Scientist: The target is a type II toxin-antitoxin system RelE/ParE family toxin from Actinomycetes: MTDAWTWEYNPDAEHVIAGFPPTVILEVERLADQLAILGRDAVHAGRGPLHGGGLRTLDLYGGRGFLNFIVAEHLRLVLIVRVTWMD

The starting antibody Fv, numbered sequentially along each chain, is: VH: QVQLVQSGAEVKKPGASVKVSCKASGYDFLRYYMHWVRQAPGQGLEWMGRIKPYTGYTKYAPRLQDRVTMTRDTSTSTVYMELSSLRSEDTAVYYCARSLNNFNPFDYWGQGTTVTVSS VL: DVVMTQSPLSLPVTLGQPASISCKSSQSIVGFGGRNRLNWFQQRPGQSPRRLIYEASKRDSGVPDRFSGSGSGTDFTLKISRVEAEDVGVYYCMQHFHDIRTFGQGTRLEIK

The two are predicted to dock like this:
């Protein structure tokens, strides 16, 4: 499975998701799993630069929050870099 | 074939430092975290920390954070663990082990490096 | 940190009989999709640890089918259906939920 796409929190989970409600964290991880399933196509997922790549955004719970991600294609890796939650 | 080959045994005095290496081969070095785990004589396994070779970013066990440093050399696919201010309690076998971030933790381990701290 | 508690710590077993090792986490270590961030390792005398089970129940390549893992959330079990002489050693569970890795104390399996 070394060729499979994966995801991770960047720099780590402590910096990205500490203090958020468990339901928000589960939703972030659900979306992260879906981005990894998309693989290379994640460069076009959500909102971001027109030609793909760069810093990209997905909504959480219909816009009550967002997550930001970057696709590192050469590592087959989706980086979850920020979560914003409007409580 | 995945291999993790560690540097040889070390004998140190209290207060000194030790630097153990772990050379990786047979896989894409940048895709896998490298972790260090130690085992004192007759004791269980203790996670020390990890490094992301891609960025060099580290996370250390809080108990060791003041004394441990992990680095890597991407040109030689090698990770280093340095432990300073050694005490007799640091006598242990030190292992490197690789982990894919979310799925395959510690699927390969190095052979271990014995570090003995004695007066 | 997530604390992993194994029981028993010492497990004498008669050859050919089953063995069961419990591992409990201080909080849930299951992620989305039911994937448990729980591994089992075997350490034979004088050797490096070897992974046996990942994601609580998936056997690693080359691991005999007499080894099985089960459980979810906080309660996990490693079973050996018929213990063989080569199974002597110490067994560790380990969680890898998010950033930190923590091991159980280990269970020493010995032949009676």
């Amino acid at each position: 499975m070394t060729d499979a796409w994966t995801w991770e929190y960047n720099p780590d989970a402590e910096h990205v998701i500490a203090g958020f409600p468990p339901t928000v964290i589960l939703e972030v991880e659900r979306l992260a799993d879906q981005l990894a399933i998309l693989g290379r196509d994640a460069v076009h997922a959500g909102r971001g630069p027109l030609h793909g790549g760069g810093l990209r955004t997905l909504d959480l719970y219909g816009g009550r929050g967002f997550l930001n991600f970057i696709v590192a294609e050469h590592l087959r890796l989706v980086l979850i870099v920020r979560v914003t939650w409007m409580d | 074939q995945v291999q993790l080959v560690q540097s040889g045994a070390e004998v140190k005095k209290p207060g000194a430092s030790v630097k153990v290496s772990c050379k990786a081969s047979g896989y894409d070095f940048l895709r896998y975290y490298m972790h260090w785990v130690r085992q004192a004589p007759g004791q269980g396994l203790e996670w020390m920390g990890r490094i992301k070779p891609y960025t060099g970013y580290t996370k250390y066990a809080p108990r060791l954070q003041d004394r441990v440093t992990m680095t890597r050399d991407t040109s030689t696919s090698t990770v280093y663990m340095e432990l300073s201010s050694l005490r007799s309690e640091d006598t242990a076998v030190y292992y490197c082990a690789r982990s894919l971030n979310n799925f395959n933790p510690f699927d390969y381990w190095g052979q271990g490096t014995t570090v003995t701290v004695s007066s | 940190d997530v604390v992993m508690t194994q029981s028993p710590l010492s497990l004498p077993v008669t050859l050919g009989q089953p063995a069961s090792i419990s591992c409990k986490s201080s909080q849930s270590i299951v992620g989305f999709g039911g994937r448990n961030r729980l591994n089992w390792f075997q350490q034979r005398p004088g050797q490096s640890p070897r992974r046996l089970i990942y994601e609580a129940s998936k056997r690693d390549s080359g691991v005999p089918d007499r080894f099985s893992g089960s459980g979810s959330g906080t309660d996990f079990t490693l079973k050996i259906s018929r213990v063989e002489a080569e199974d002597v050693g110490v067994y560790y569970c380990m969680q890898h939920f998010h950033d930190i890795r923590t091991f159980g104390q280990g269970t020493r399996l010995e032949i009676k």

All structures and changes in binding here are computed predictions, unconfirmed by measurement.

Light Phe32 lies against target Glu29, Arg30 and Asp33. Which binds more strongly, light F32H or the starting design?

Colleague: Neither; they are predicted to be about equivalent. Histidine meets the same three residues, so one flat ring can apparently stand in for another. The starting design remains the current lead.

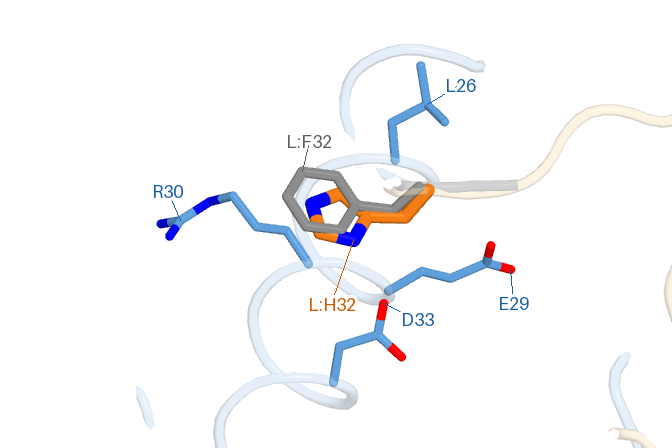
Light F32H, with the old side chain in gray, the new one in orange, and target Leu26, Glu29, Arg30 and Asp33 in blue. Dashes in these pictures mark polar contacts in a single prediction; the discussion ignores those that don't recur across predictions.

Scientist: Heavy Tyr54, in CDR-H2, rests on target His74 and Leu75. Is heavy Y54K likely to reinforce the interaction?

Colleague: No, it is predicted to undermine it severely. No reliable bound arrangement emerges, but a flexible, charged lysine is probably a poor substitute for a broad ring on that patch.

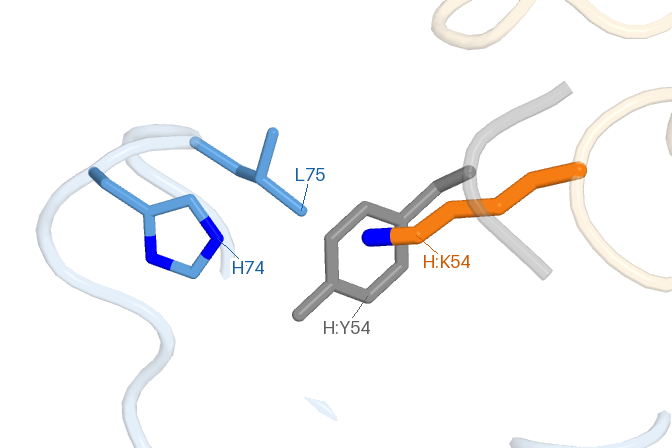
Heavy Y54K with target His74 and Leu75.

Scientist: Heavy Asn102, in CDR-H3, hydrogen-bonds to the backbone of target Trp7. How does heavy N102P rate for binding?

Colleague: Harmful, according to the prediction. Proline only grazes target Trp7. It cannot donate a hydrogen bond and may also constrain the loop.

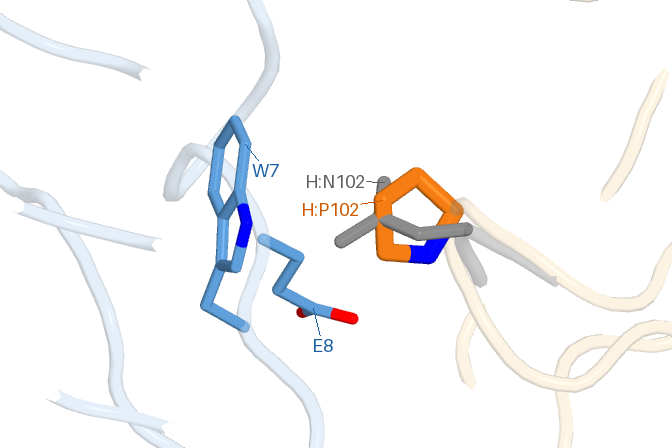
Heavy N102P with target Trp7 and Glu8.

Scientist: Light Asp99, in CDR-L3, contacts target Asp12 and Ala13 and hydrogen-bonds to the backbone of Ala13 and Glu14, though Asp12 and Glu14 share its charge. Does light D99Y tighten or loosen binding?

Colleague: The modelled binding is much looser, and the complex becomes uncertain. Aspartate's backbone bonds plausibly matter more than the repulsion from its acidic neighbors.

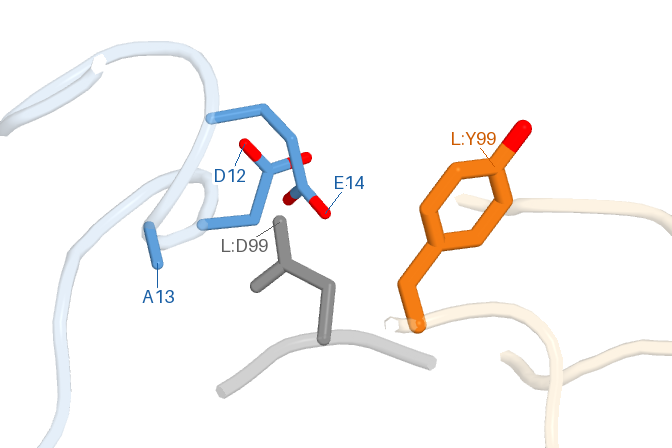
Light D99Y with target Asp12, Ala13 and Glu14.

Scientist: Heavy Asn101 hydrogen-bonds to target Thr6 and sits against Glu8. How does heavy N101L rank against the current lead?

Colleague: The current lead is predicted to bind far more strongly, and the variant cannot be placed with confidence. Leucine is similar in size but nonpolar, which suggests that this spot on the target's strand needs a hydrogen-bonding partner.

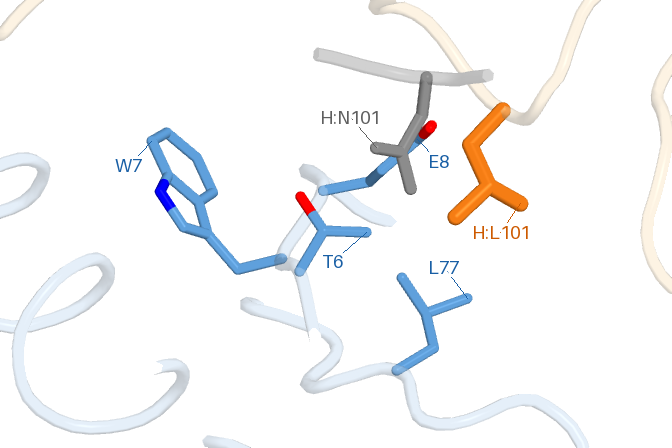
Heavy N101L with target Thr6, Trp7, Glu8 and Leu77.

Scientist: Heavy Phe103 leans on target Thr6. Would heavy F103M reinforce the interaction?

Colleague: No, it is expected to stay much as it is. Methionine only brushes target Trp7 and Asp33, so the ring's contact seems to contribute little.

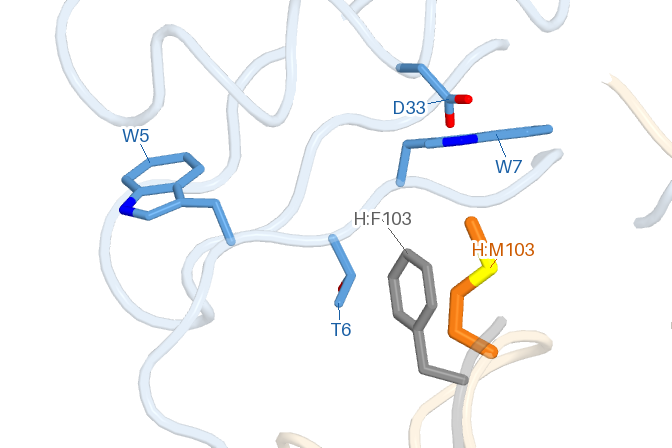
Heavy F103M with target Trp5, Thr6, Trp7 and Asp33.

Scientist: Back at light Asp99, with its bonds to the backbone of target Ala13 and Glu14, how would you rate light D99F?

Colleague: Very harmful to predicted binding, with no dependable model of the complex. As with tyrosine, a bulky ring replaces a compact hydrogen-bond acceptor, so lost bonds, crowding or both could be responsible.

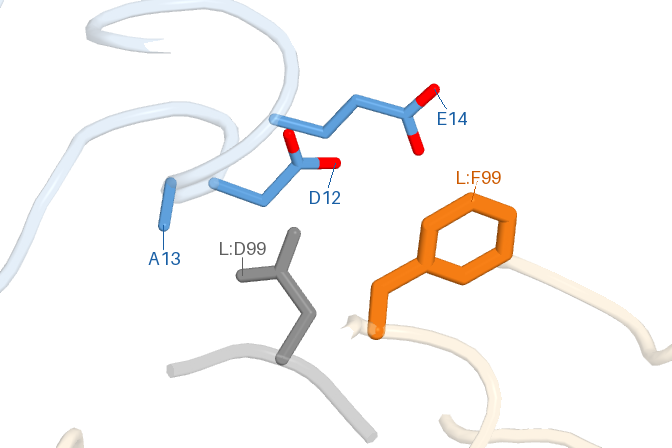
Light D99F with target Asp12, Ala13 and Glu14.

Scientist: Heavy N102R replaces the asparagine that bonds to the backbone of target Trp7. Is binding tightened or loosened?

Colleague: Greatly loosened, the prediction says, and the new contacts are uncertain. Arginine can donate hydrogen bonds but is long and charged. Taken with the proline result, this suggests a preference for a small polar residue.

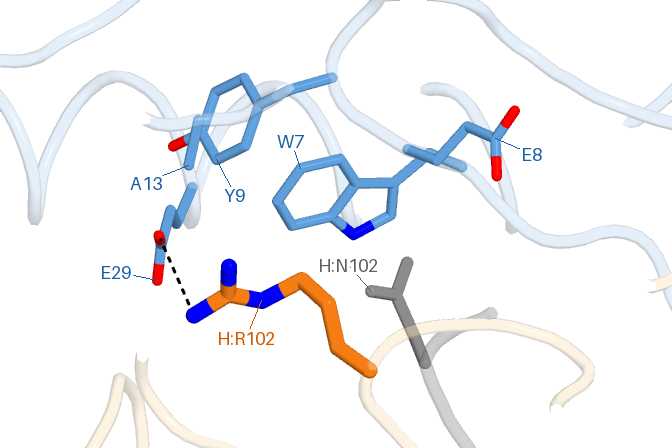
Heavy N102R with target Trp7, Glu8, Tyr9, Ala13 and Glu29.

Scientist: Heavy Leu100, also in CDR-H3, sits against target Thr6. Which binds more strongly, heavy L100R or the current lead?

Colleague: The variant is predicted to be far stronger and becomes the current lead. Arginine keeps the contact with target Thr6 and adds hydrogen bonds to the backbone of target Ala4, Leu75 and Arg76. Its reach and multiple donors probably explain the gain, since it ties together two stretches of the target.

Nearby, heavy Arg31 trades its backbone bonds to target Thr2 and Ala4 for one to His74, plus packing and a salt bridge with Asp3. Heavy Phe103 comes away from target Thr6.

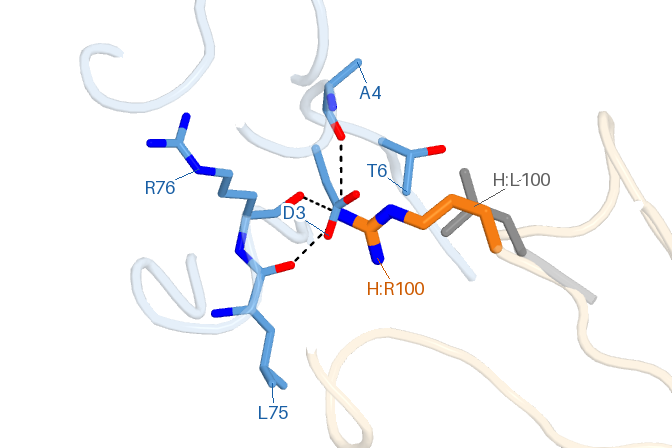
Heavy L100R with target Asp3, Ala4, Thr6, Leu75 and Arg76.

Scientist: Light His98 nestles against target Ala13 and Ile17 and hydrogen-bonds to Glu29. Is light H98A likely to reinforce the interaction?

Colleague: No, the computed interaction is weaker. Alanine makes no lasting contact, and heavy Tyr57 loses its packing against target Asp12. A methyl group presumably supplies neither histidine's surface nor its polar bond.

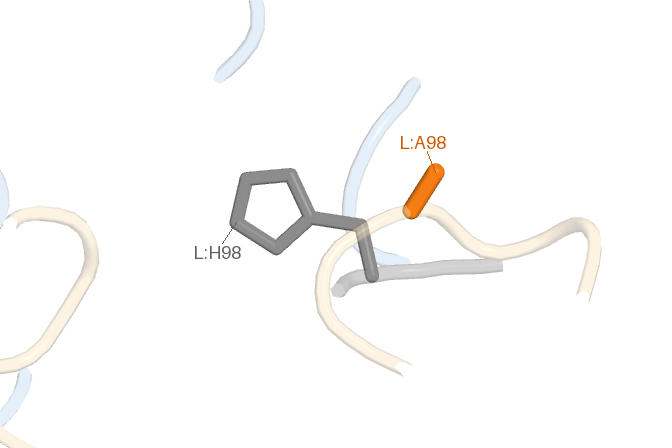
Light H98A, with the previous binder overlaid on the new pose and no target residue near enough to draw.

Scientist: Heavy Asp28, in CDR-H1, only skims target Asp3. How does heavy D28E rate?

Colleague: Neutral for predicted binding. Glutamate has the same charge and the same marginal contact, so its extra length seems to offer nothing.

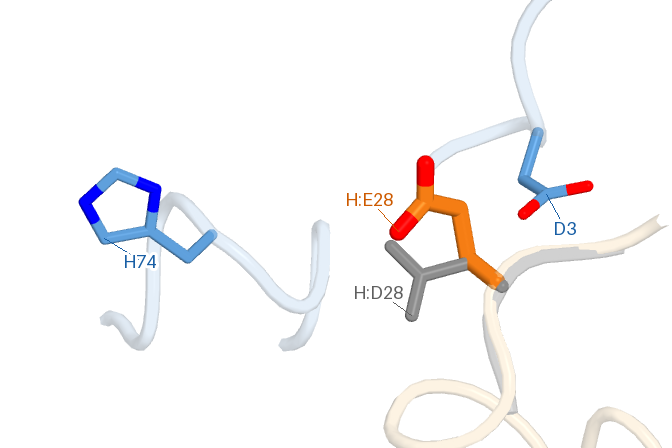
Heavy D28E with target Asp3 and His74.

Scientist: Heavy Leu30 hardly reaches target Leu75. With heavy L30Y, is binding tightened or loosened?

Colleague: Loosened, in the model. Tyrosine does settle against target Leu75, but heavy Lys52 loses its backbone bond to target Tyr9, heavy Tyr57 loses its packing against target Asp12, and heavy Asp28 approaches the like-charged target Asp3. Those costs may outweigh the local gain.

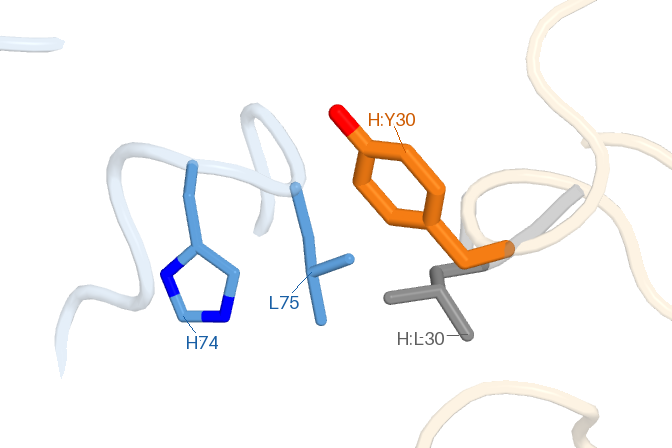
Heavy L30Y with target His74 and Leu75.

Scientist: In the current lead, heavy Phe103 rests on target Trp7. Which is stronger, that design or heavy F103V?

Colleague: Neither; their predicted binding is about equal. Valine just grazes target Thr6, heavy Tyr57 loses its contacts with target Asp12, and light Arg37 loses a salt bridge to target Glu29. The contacts don't explain why this costs so little.

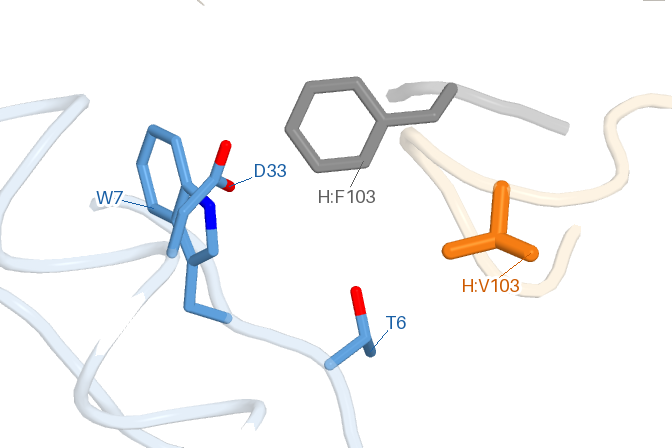
Heavy F103V with target Thr6, Trp7 and Asp33.

Scientist: Returning to heavy Leu30 and its faint contact with target Leu75, would heavy L30R reinforce the interaction?

Colleague: No, it is predicted to be essentially unchanged. Arginine only brushes target His74 and Leu75. A flexible chain may be easier to accommodate at this edge than tyrosine's rigid ring.

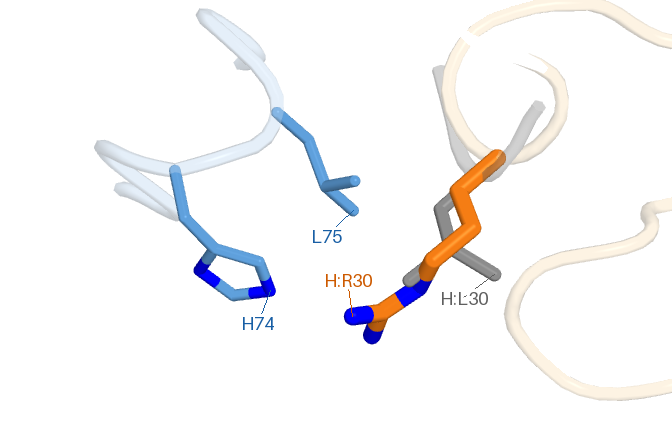
Heavy L30R with target His74 and Leu75.

Scientist: Light Phe32, in CDR-L1, now lies against target Glu29 and Arg30. How would you rate light F32G?

Colleague: Beneficial to predicted binding, so it joins heavy L100R in the current lead. The glycine's backbone hydrogen-bonds to target Glu29. Removing the side chain may let the loop bend or approach the helix in a way that neither phenylalanine nor histidine allows.

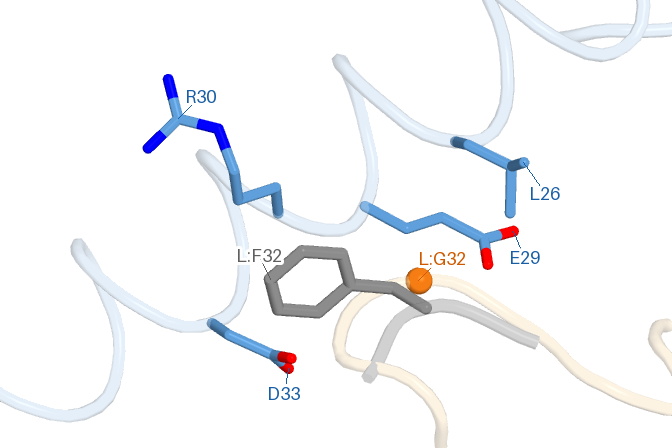
Light F32G with target Leu26, Glu29, Arg30 and Asp33.

Scientist: Heavy Phe103 still rests on target Trp7. Does heavy F103I tighten or loosen binding?

Colleague: Seemingly neither, as modelled. Isoleucine makes only slight contact with target Trp7. Along with methionine and valine, it suggests that this position tolerates various nonpolar shapes.

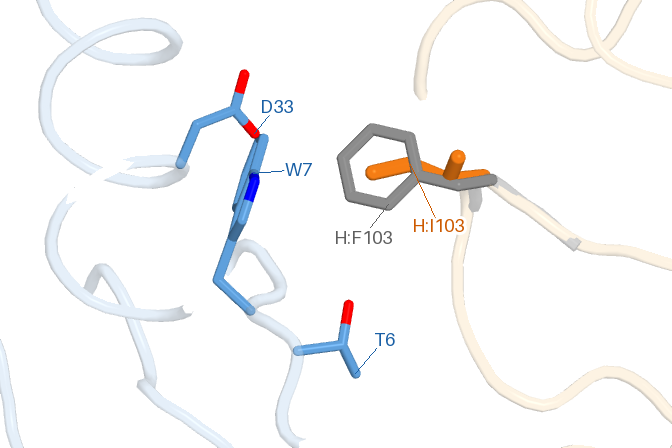
Heavy F103I with target Thr6, Trp7 and Asp33.

Scientist: Heavy Tyr33, in CDR-H1, lies against target Glu8. How does heavy Y33V rank against the current lead?

Colleague: The variant is predicted to bind more strongly and becomes the current lead. Valine scarcely reaches target Glu8, but heavy Arg50 gains a hydrogen bond to the backbone of target Pro11. The smaller side chain may give that arginine room to engage.

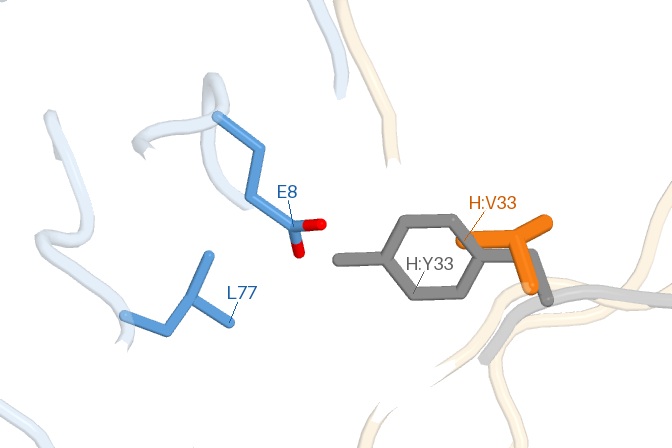
Heavy Y33V with target Glu8 and Leu77.

Scientist: Which design ranks highest overall?

Colleague: The one carrying heavy Y33V/L100R and light F32G. It has a confidently modelled interface and is predicted to bind far better than the start.

Its sequence is: VH: QVQLVQSGAEVKKPGASVKVSCKASGYDFLRYVMHWVRQAPGQGLEWMGRIKPYTGYTKYAPRLQDRVTMTRDTSTSTVYMELSSLRSEDTAVYYCARSRNNFNPFDYWGQGTTVTVSS VL: DVVMTQSPLSLPVTLGQPASISCKSSQSIVGGGGRNRLNWFQQRPGQSPRRLIYEASKRDSGVPDRFSGSGSGTDFTLKISRVEAEDVGVYYCMQHFHDIRTFGQGTRLEIK

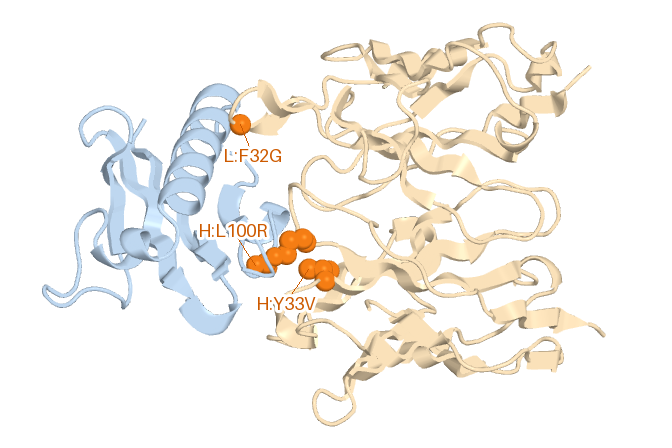
The final complex, with the target in pale blue, the binder in pale orange, and heavy Y33V/L100R and light F32G marked by orange spheres.

Scientist: What does this target want from a binder?

Colleague: The predictions favor polar side chains that reach its backbone: heavy Arg100 for target Ala4, Leu75 and Arg76, and light Asp99 for target Ala13 and Glu14. They also favor the rings of heavy Tyr54, over target His74 and Leu75, and light His98, beside target Ala13, Ile17 and Glu29.

Positive residues meet the target's acids, though no variant tests these pairs directly. Heavy Arg31 pairs with target Asp3, heavy Lys52 with target Glu8, heavy Lys59 with target Asp12 and Glu14, light Arg35 with target Asp33, and light Arg37 with target Glu29.

Smaller residues are favored in two places, glycine at light 32 and valine at heavy 33. Heavy 103 accepts several nonpolar side chains, and heavy 28 accepts either acid.

The predictions argue against aromatics at light 99, alanine at light 98, lysine at heavy 54 and tyrosine at heavy 30. They also favor keeping heavy Asn101 and Asn102, whose replacements fare poorly in the starting design, although neither is among the final design's main contacts.